# Nanobody substitutions against a BrnT family toxin

The target is a bacterial BrnT family toxin: MNHLTFEWDSAKDASNLMKHGVSFSEAKTVFTDEFARLIADPDHSEDEDRFLLLGTSINSRLLVVCHCIREGEVIRVISARKADKRERKVYEGYRNA

Starting nanobody, numbered sequentially along the chain: QVQLVESGGGLVQAGGSLRLSCAASGSIFSTYDMGWYRQAPGKERELVAAILSRDGSTYYADSVKGRFTISRDNAKNTVYLQMNSLKPEDTAVYYCAAENYYTLYEYWGQGTQVTVSS

Predicted complex (target, then binder):
Amino acid sequence: MNHLTFEWDSAKDASNLMKHGVSFSEAKTVFTDEFARLIADPDHSEDEDRFLLLGTSINSRLLVVCHCIREGEVIRVISARKADKRERKVYEGYRNA
Amino acid sequence: QVQLVESGGGLVQAGGSLRLSCAASGSIFSTYDMGWYRQAPGKERELVAAILSRDGSTYYADSVKGRFTISRDNAKNTVYLQMNSLKPEDTAVYYCAAENYYTLYEYWGQGTQVTVSS
């Protein structure tokens, strides 16, 4: 986490907490999970390269974090939600392999 | 692909009303959470109202509760913001936004200006 810089839109942070029950302060902690898995191909982004990171937050919740990489290697958090059952099985399968 | 086009902004006197529309095109409108945001000059953008796709539940910022109503018409792929009892502090560019709950893809409109004169 010391080598990562994060940014986000504060209105989106508020909306994400209301809609998904996840703050961006929690979402960024997924980037410290050594077992986190990138689950989206950036080549399918329409307007900018977006990635989905599947991993465990500091609050021990499995999350999907939508983000992009800005100049200066700043991570922009765009949205986040709790993982579903299928995603949890993928994560646990990866972690046990 | 979703494209969002806002309309209905303009100049109105304090105490007046406007209805904003956001027409969505492209993909399945009914699966998207819809929201209205606004940004006044020199201020951070704020969430004004939202309507969730899963259950139709609504959210309003405290500053607009009781005055603004968000609604959606899935047959027309349109979300509305009815703004009553407008105040000068409601002056802003209003943006429509859509987010698919599952994939997290989001789309934004270009914004429509609302100006409330005293």

All structures and binding outcomes here are computed predictions, not measurements.

## Asp33Phe + Glu106Val + Tyr107Asn

Asp33Phe + Glu106Val + Tyr107Asn: a far worse predicted binder than its parent, the starting nanobody. In the parent, Asp33 in CDR1 rests against target Lys19. In CDR3, Glu106 forms a salt bridge with target Lys12, while Tyr107 has no consistent partner. The variant cannot be placed reliably. Removing two acids beside lysines may contribute, but no substitution is isolated.

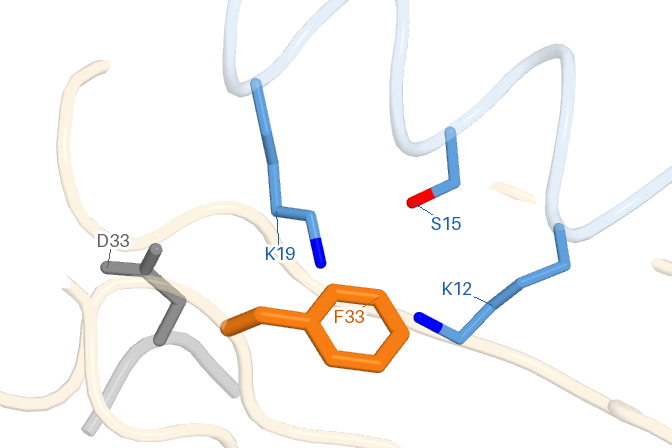
Asp33Phe beside target Lys12, Ser15 and Lys19, with the old side chain gray, the new one orange and target residues blue. These views use one predicted model apiece and draw its polar contacts as dashes; the discussion ignores those that don't recur across predictions.

## Leu52Pro + Tyr102Pro + Thr103Ser

Taken together, Leu52Pro + Tyr102Pro + Thr103Ser are predicted to make binding far weaker. The parent's Leu52, in CDR2, contacts target Lys19, and its Thr103 grazes target Leu52. Binder Tyr102 hydrogen-bonds to target Arg86 and, through its backbone, Arg81. No dependable complex emerges, possibly because prolines restrict the backbone and distort the loops.

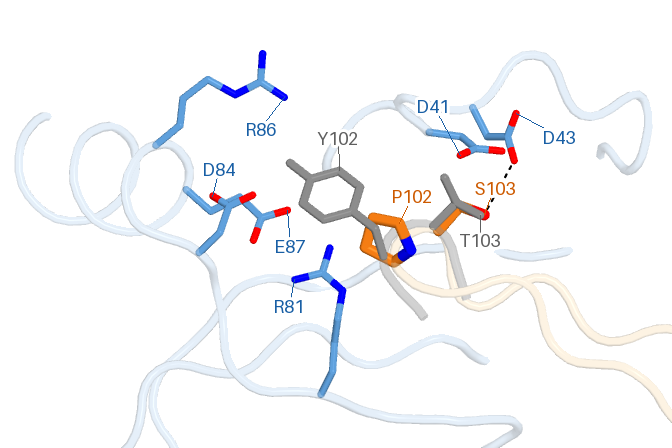
Tyr102Pro + Thr103Ser, with target Asp41, Asp43, Arg81 and Arg86.

## Leu104Met

In the Leu104Met variant, predicted recognition of the target is about equal to that of the parent, which is retained. Both CDR3 side chains lie against target strand residues Ser79, Ala80 and Arg81. Methionine trades target Cys66 for Val64, and the backbone of binder Thr103 gains a hydrogen bond to target Arg50. Either hydrophobic residue seems to fit.

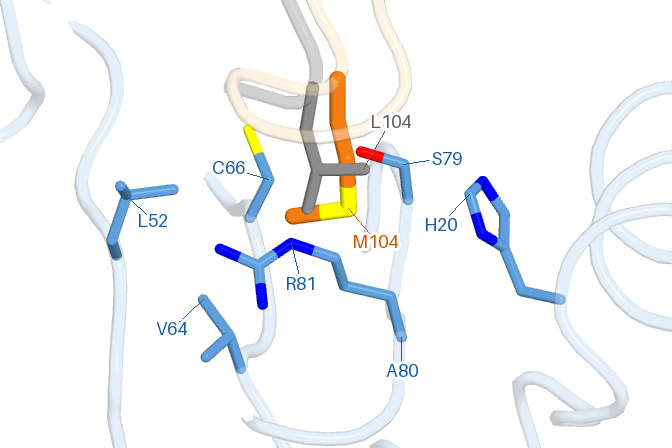
Leu104Met among target Val64, Cys66, Ser79, Ala80 and Arg81.

## Glu106Tyr

Glu106Tyr: probably a worse binder, according to the prediction. The parent's glutamate pairs with target Lys12 and touches Ile78. Tyrosine is bulkier and cannot form that salt bridge, which may explain the decline, although its own placement is uncertain.

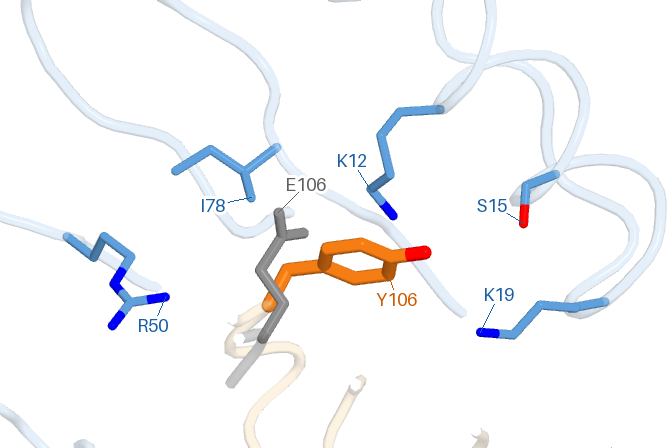
Glu106Tyr near target Lys12, Lys19 and Ile78.

## Leu104Gln

Taken alone, the Leu104Gln variant is expected to bind less tightly than the parent. Glutamine keeps contact with target Cys66 and adds hydrogen bonds to Ser79, Arg81 and, through its backbone, Arg50. It loses target Ala80, however, and binder Glu99 loses its salt bridge to target Lys12. The new bonds may not repay the cost of removing a polar amide from water.

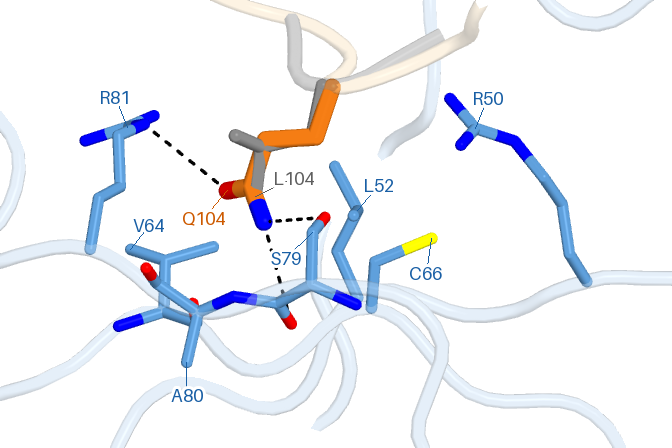
Leu104Gln with target Arg50, Cys66, Ser79 and Arg81.

## Tyr59Glu

In the Tyr59Glu variant, modelled recognition improves, and this design becomes the parent. The CDR2 tyrosine leans on Met18 in a target helix, whereas glutamate hardly reaches it. Binder Tyr37 shifts its hydrogen bond from target Ser15 to Lys19, and binder Ala50 replaces Asp33 against that lysine. This rearrangement may supply the gain, even though it brings binder Glu44 near the like charge of target Asp9.

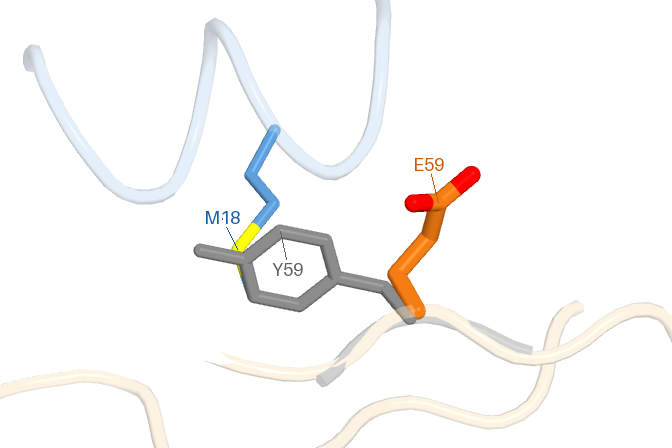
Tyr59Glu beside target Met18, with the old binder overlaid on the new pose.

## Tyr32Arg + Asp33Tyr + Thr103Asn

Tyr32Arg + Asp33Tyr + Thr103Asn: a much worse binder in the prediction. The parent's two CDR1 residues make little contact, but its Thr103 sits against target Pro42 and hydrogen-bonds to Asp43 and, by its backbone, Arg50. The variant has no trustworthy placement, and the loss cannot be assigned to any one substitution.

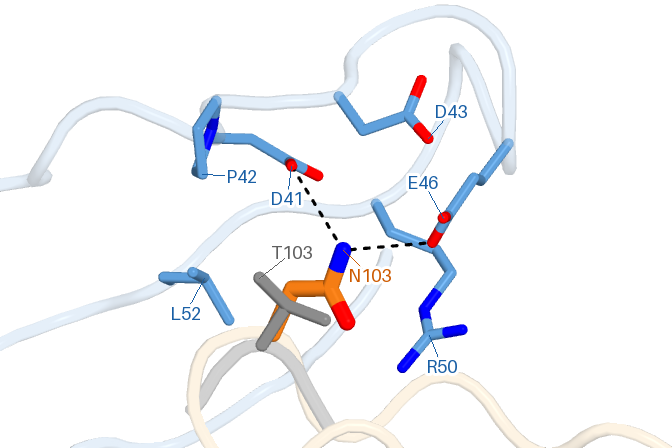
Thr103Asn with target Asp41, Pro42, Asp43 and Arg50.

## Tyr105His

On its own, Tyr105His is predicted to leave binding about as tight as before, so the parent stays. The smaller CDR3 ring keeps contact with target Arg50 but gives up Asp43 and Glu48, suggesting that those two contacts add little.

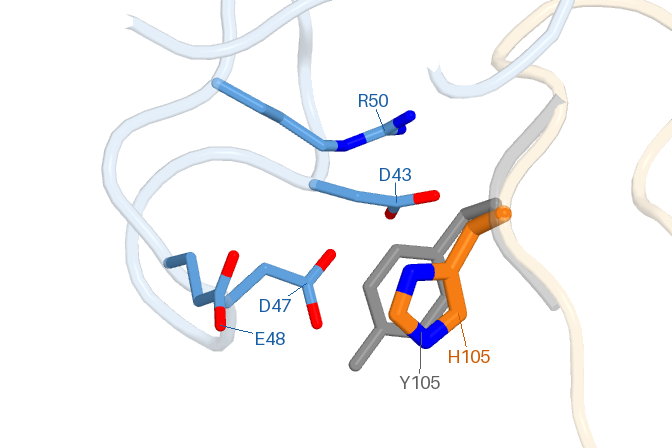
Tyr105His beside target Asp43, Glu48 and Arg50.

## Tyr102Arg

In the Tyr102Arg variant, computed recognition is poorer than in the parent. The backbone hydrogen bond to target Arg81 survives, while binder Tyr37 loses its bond to target Lys19. A positive charge near Arg81 could be unfavorable, but the local contacts do not explain the result.

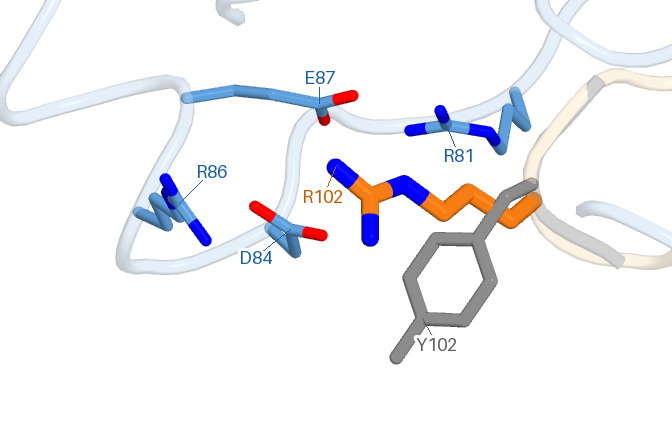
Tyr102Arg near target Arg81, Asp84, Arg86 and Glu87.

## Asp33Glu

Asp33Glu: probably a neutral change for predicted binding, and not carried forward. The binder's aspartate only brushes target His20, and the longer glutamate just reaches Lys19 as well. Binder Leu104 loses contact with target Cys66. Keeping the charge at so marginal a position plausibly changes little.

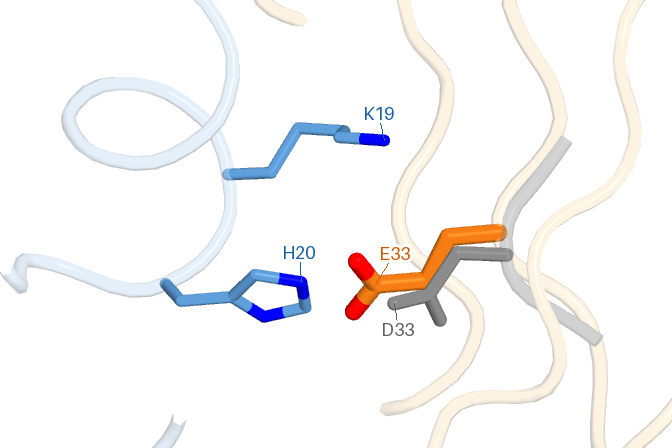
Asp33Glu beside target Lys19 and His20.

## Glu106Asp

Taken alone, the Glu106Asp variant is modelled to bind less tightly than the parent. Glutamate bridges target Lys12 and Lys19, whereas the shorter aspartate pairs with Lys12 and Arg50. Binder Tyr37 also lets go of target Lys19, and binder Thr103 loses its backbone bond to target Arg50. New contacts, including a salt bridge from binder Arg45 to target Asp9, apparently do not compensate. Reach seems to matter alongside charge.

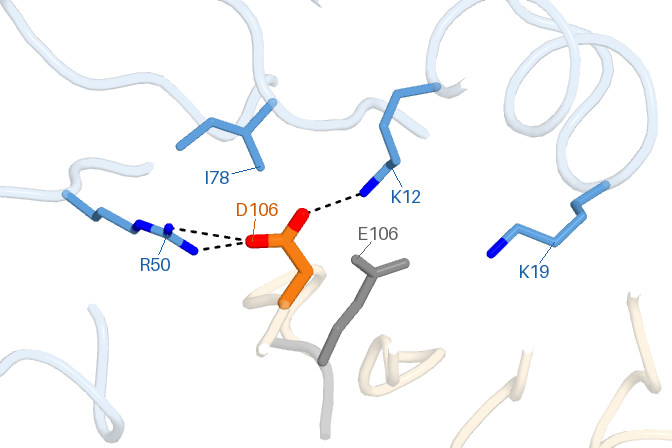
Glu106Asp with target Lys12, Lys19 and Arg50.

## Glu99Tyr

In the Glu99Tyr variant, predicted recognition is far poorer. The parent's Glu99, in CDR3, forms salt bridges with target Lys12 and Lys19 and hydrogen-bonds to His20. A neutral ring is unlikely to replace a carboxylate against this basic helix, and no reliable complex is found.

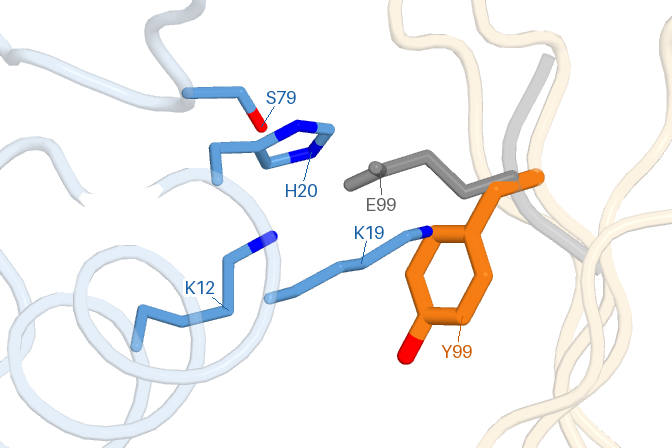
Glu99Tyr near target Lys12, Lys19 and His20.

## Leu104Met with Glu59 present

Leu104Met: a better predicted binder this time, and the new parent. Methionine again keeps target Ser79, Ala80 and Arg81 and reaches Val64, giving up leucine's contacts with His20 and Cys66. Its flexible, unbranched chain may suit the strand surface better after the rearrangement accompanying Tyr59Glu. Its partners match those in the earlier, neutral design, so they alone do not explain the difference.

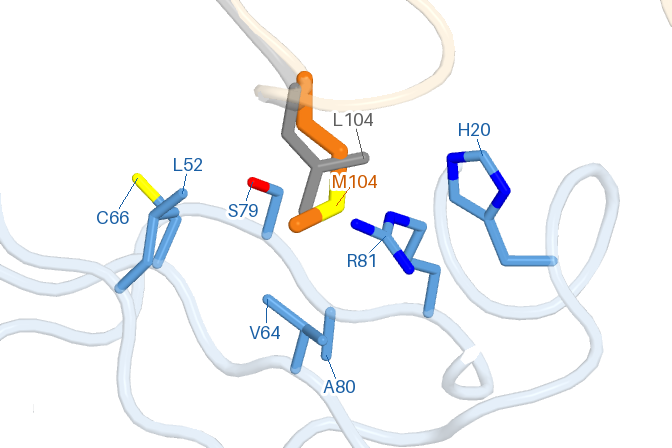
Leu104Met among target His20, Val64, Cys66 and Ser79 to Arg81.

## Leu52Glu + Thr103Asn + Tyr105Lys

Taken together, Leu52Glu + Thr103Asn + Tyr105Lys are expected to tighten binding, and all are carried forward. Binder Asn103 keeps threonine's backbone bond to target Arg50, adds a hydrogen bond to Asp41 and lies against target Leu52. Binder Tyr102 gains contacts with target Pro42 and Leu52 and a hydrogen bond to the Ala40 backbone.

Binder Glu52, like the leucine before it, only skims target Lys19, and binder Lys105 trades tyrosine's packing against target His44 and Arg50 for a glancing contact with Arg50. Binder Glu99 and Met104 lose target Lys12 and Val64, respectively. A closer fit to the target loop around Asp41 may outweigh these losses, but the credit belongs to the set.

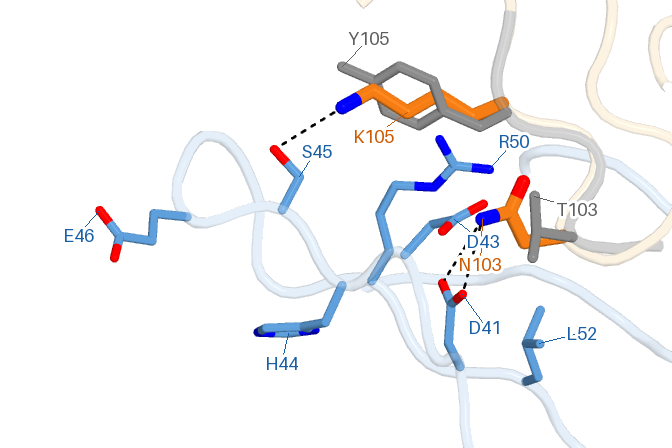
Thr103Asn + Tyr105Lys with target Asp41, His44, Arg50 and Leu52.

## Asn103Arg

In the Asn103Arg variant, modelled recognition is much poorer than in the parent. The binder's asparagine fits against target Asp41 and Leu52. Arginine could in principle pair with the acid, yet the variant has no credible placement, perhaps because the side chain is too long.

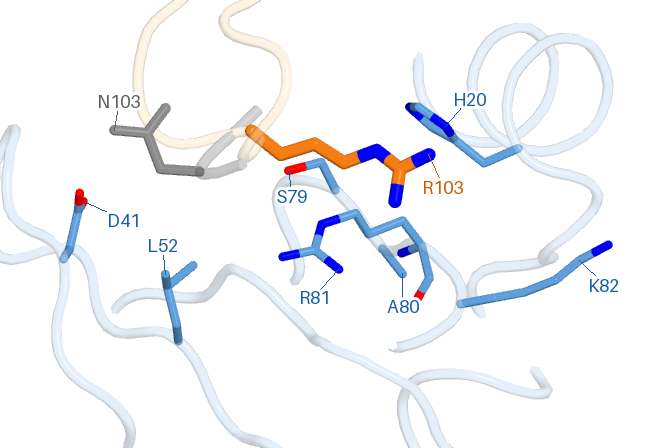
Asn103Arg overlaid on the parent's pose, with target Asp41, Leu52 and Arg81.

## Glu99Pro

Glu99Pro: predicted to be a far worse binder. Proline cannot reproduce glutamate's salt bridge to target Lys19 or hydrogen bond to His20, and it may also bend CDR3. As with tyrosine here, the complex is left uncertain, consistent with a need for the acid.

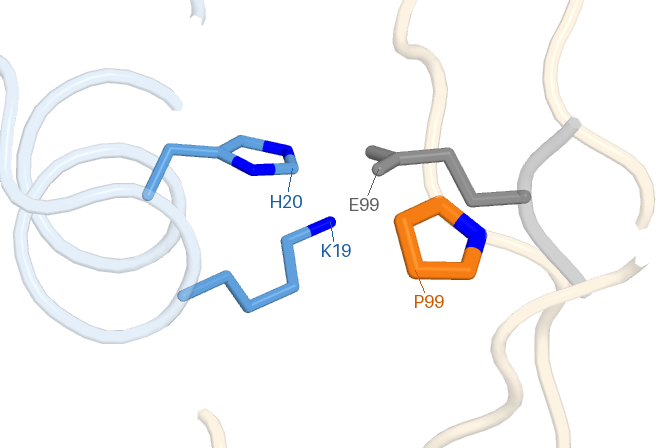
Glu99Pro overlaid on the parent's pose, with target Lys19 and His20.

## Asn103His

Taken alone, the Asn103His variant is predicted to bind far less tightly than the parent. Histidine still hydrogen-bonds to target Asp41 and now touches Pro42, but loses target Leu52 and the backbone bond to Arg50. Binder Tyr102 also loses target Ala40, Pro42 and Leu52. The larger ring may displace this stretch of CDR3, outweighing contacts gained elsewhere.

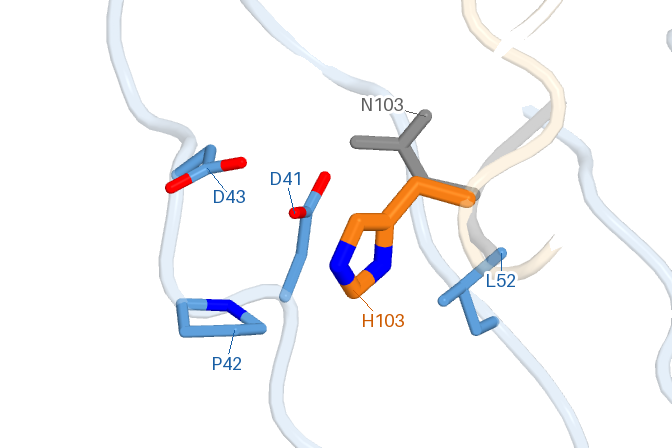
Asn103His with target Asp41, Pro42, Asp43 and Leu52.

## Leu52Glu + Tyr59Glu + Thr103Asn + Leu104Met + Tyr105Lys

The best design overall carries these substitutions. Its interface is modelled with confidence, and it is predicted to bind far better than the starting nanobody.

Final sequence: QVQLVESGGGLVQAGGSLRLSCAASGSIFSTYDMGWYRQAPGKERELVAAIESRDGSTEYADSVKGRFTISRDNAKNTVYLQMNSLKPEDTAVYYCAAENYYNMKEYWGQGTQVTVSS

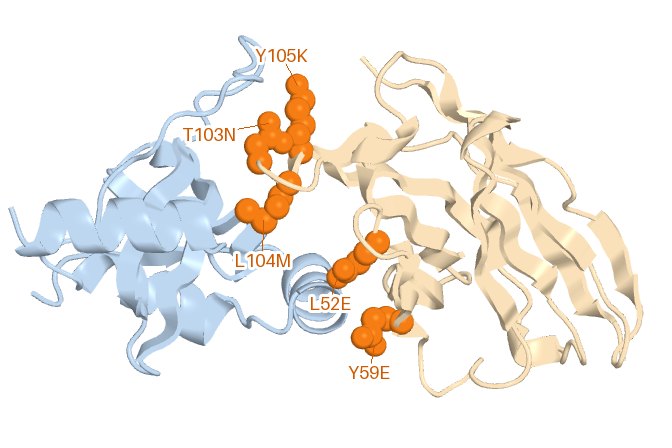
The final complex, with the target pale blue, the binder pale orange and substituted side chains as orange spheres.

The predictions favor an interface carried mainly by CDR3. Glutamates at binder positions 99 and 106 meet the target helix bearing Lys12, Lys19 and His20, supported by framework Tyr37, Glu44 and Leu47. Position 104 prefers a hydrophobic chain against target Ser79 to Arg81, with methionine ahead once binder Glu59 is present. Binder Tyr102 and a compact polar residue at 103 suit the surface around target Asp41, Pro42 and Leu52, while their backbones bond to target Arg81 and Arg50, respectively. Binder position 105 appears more tolerant.

The same predictions argue against removing the acid at binder position 99, shortening or neutralizing it at 106, and placing glutamine at 104, arginine at 102, or a bulky residue such as arginine or histidine at 103.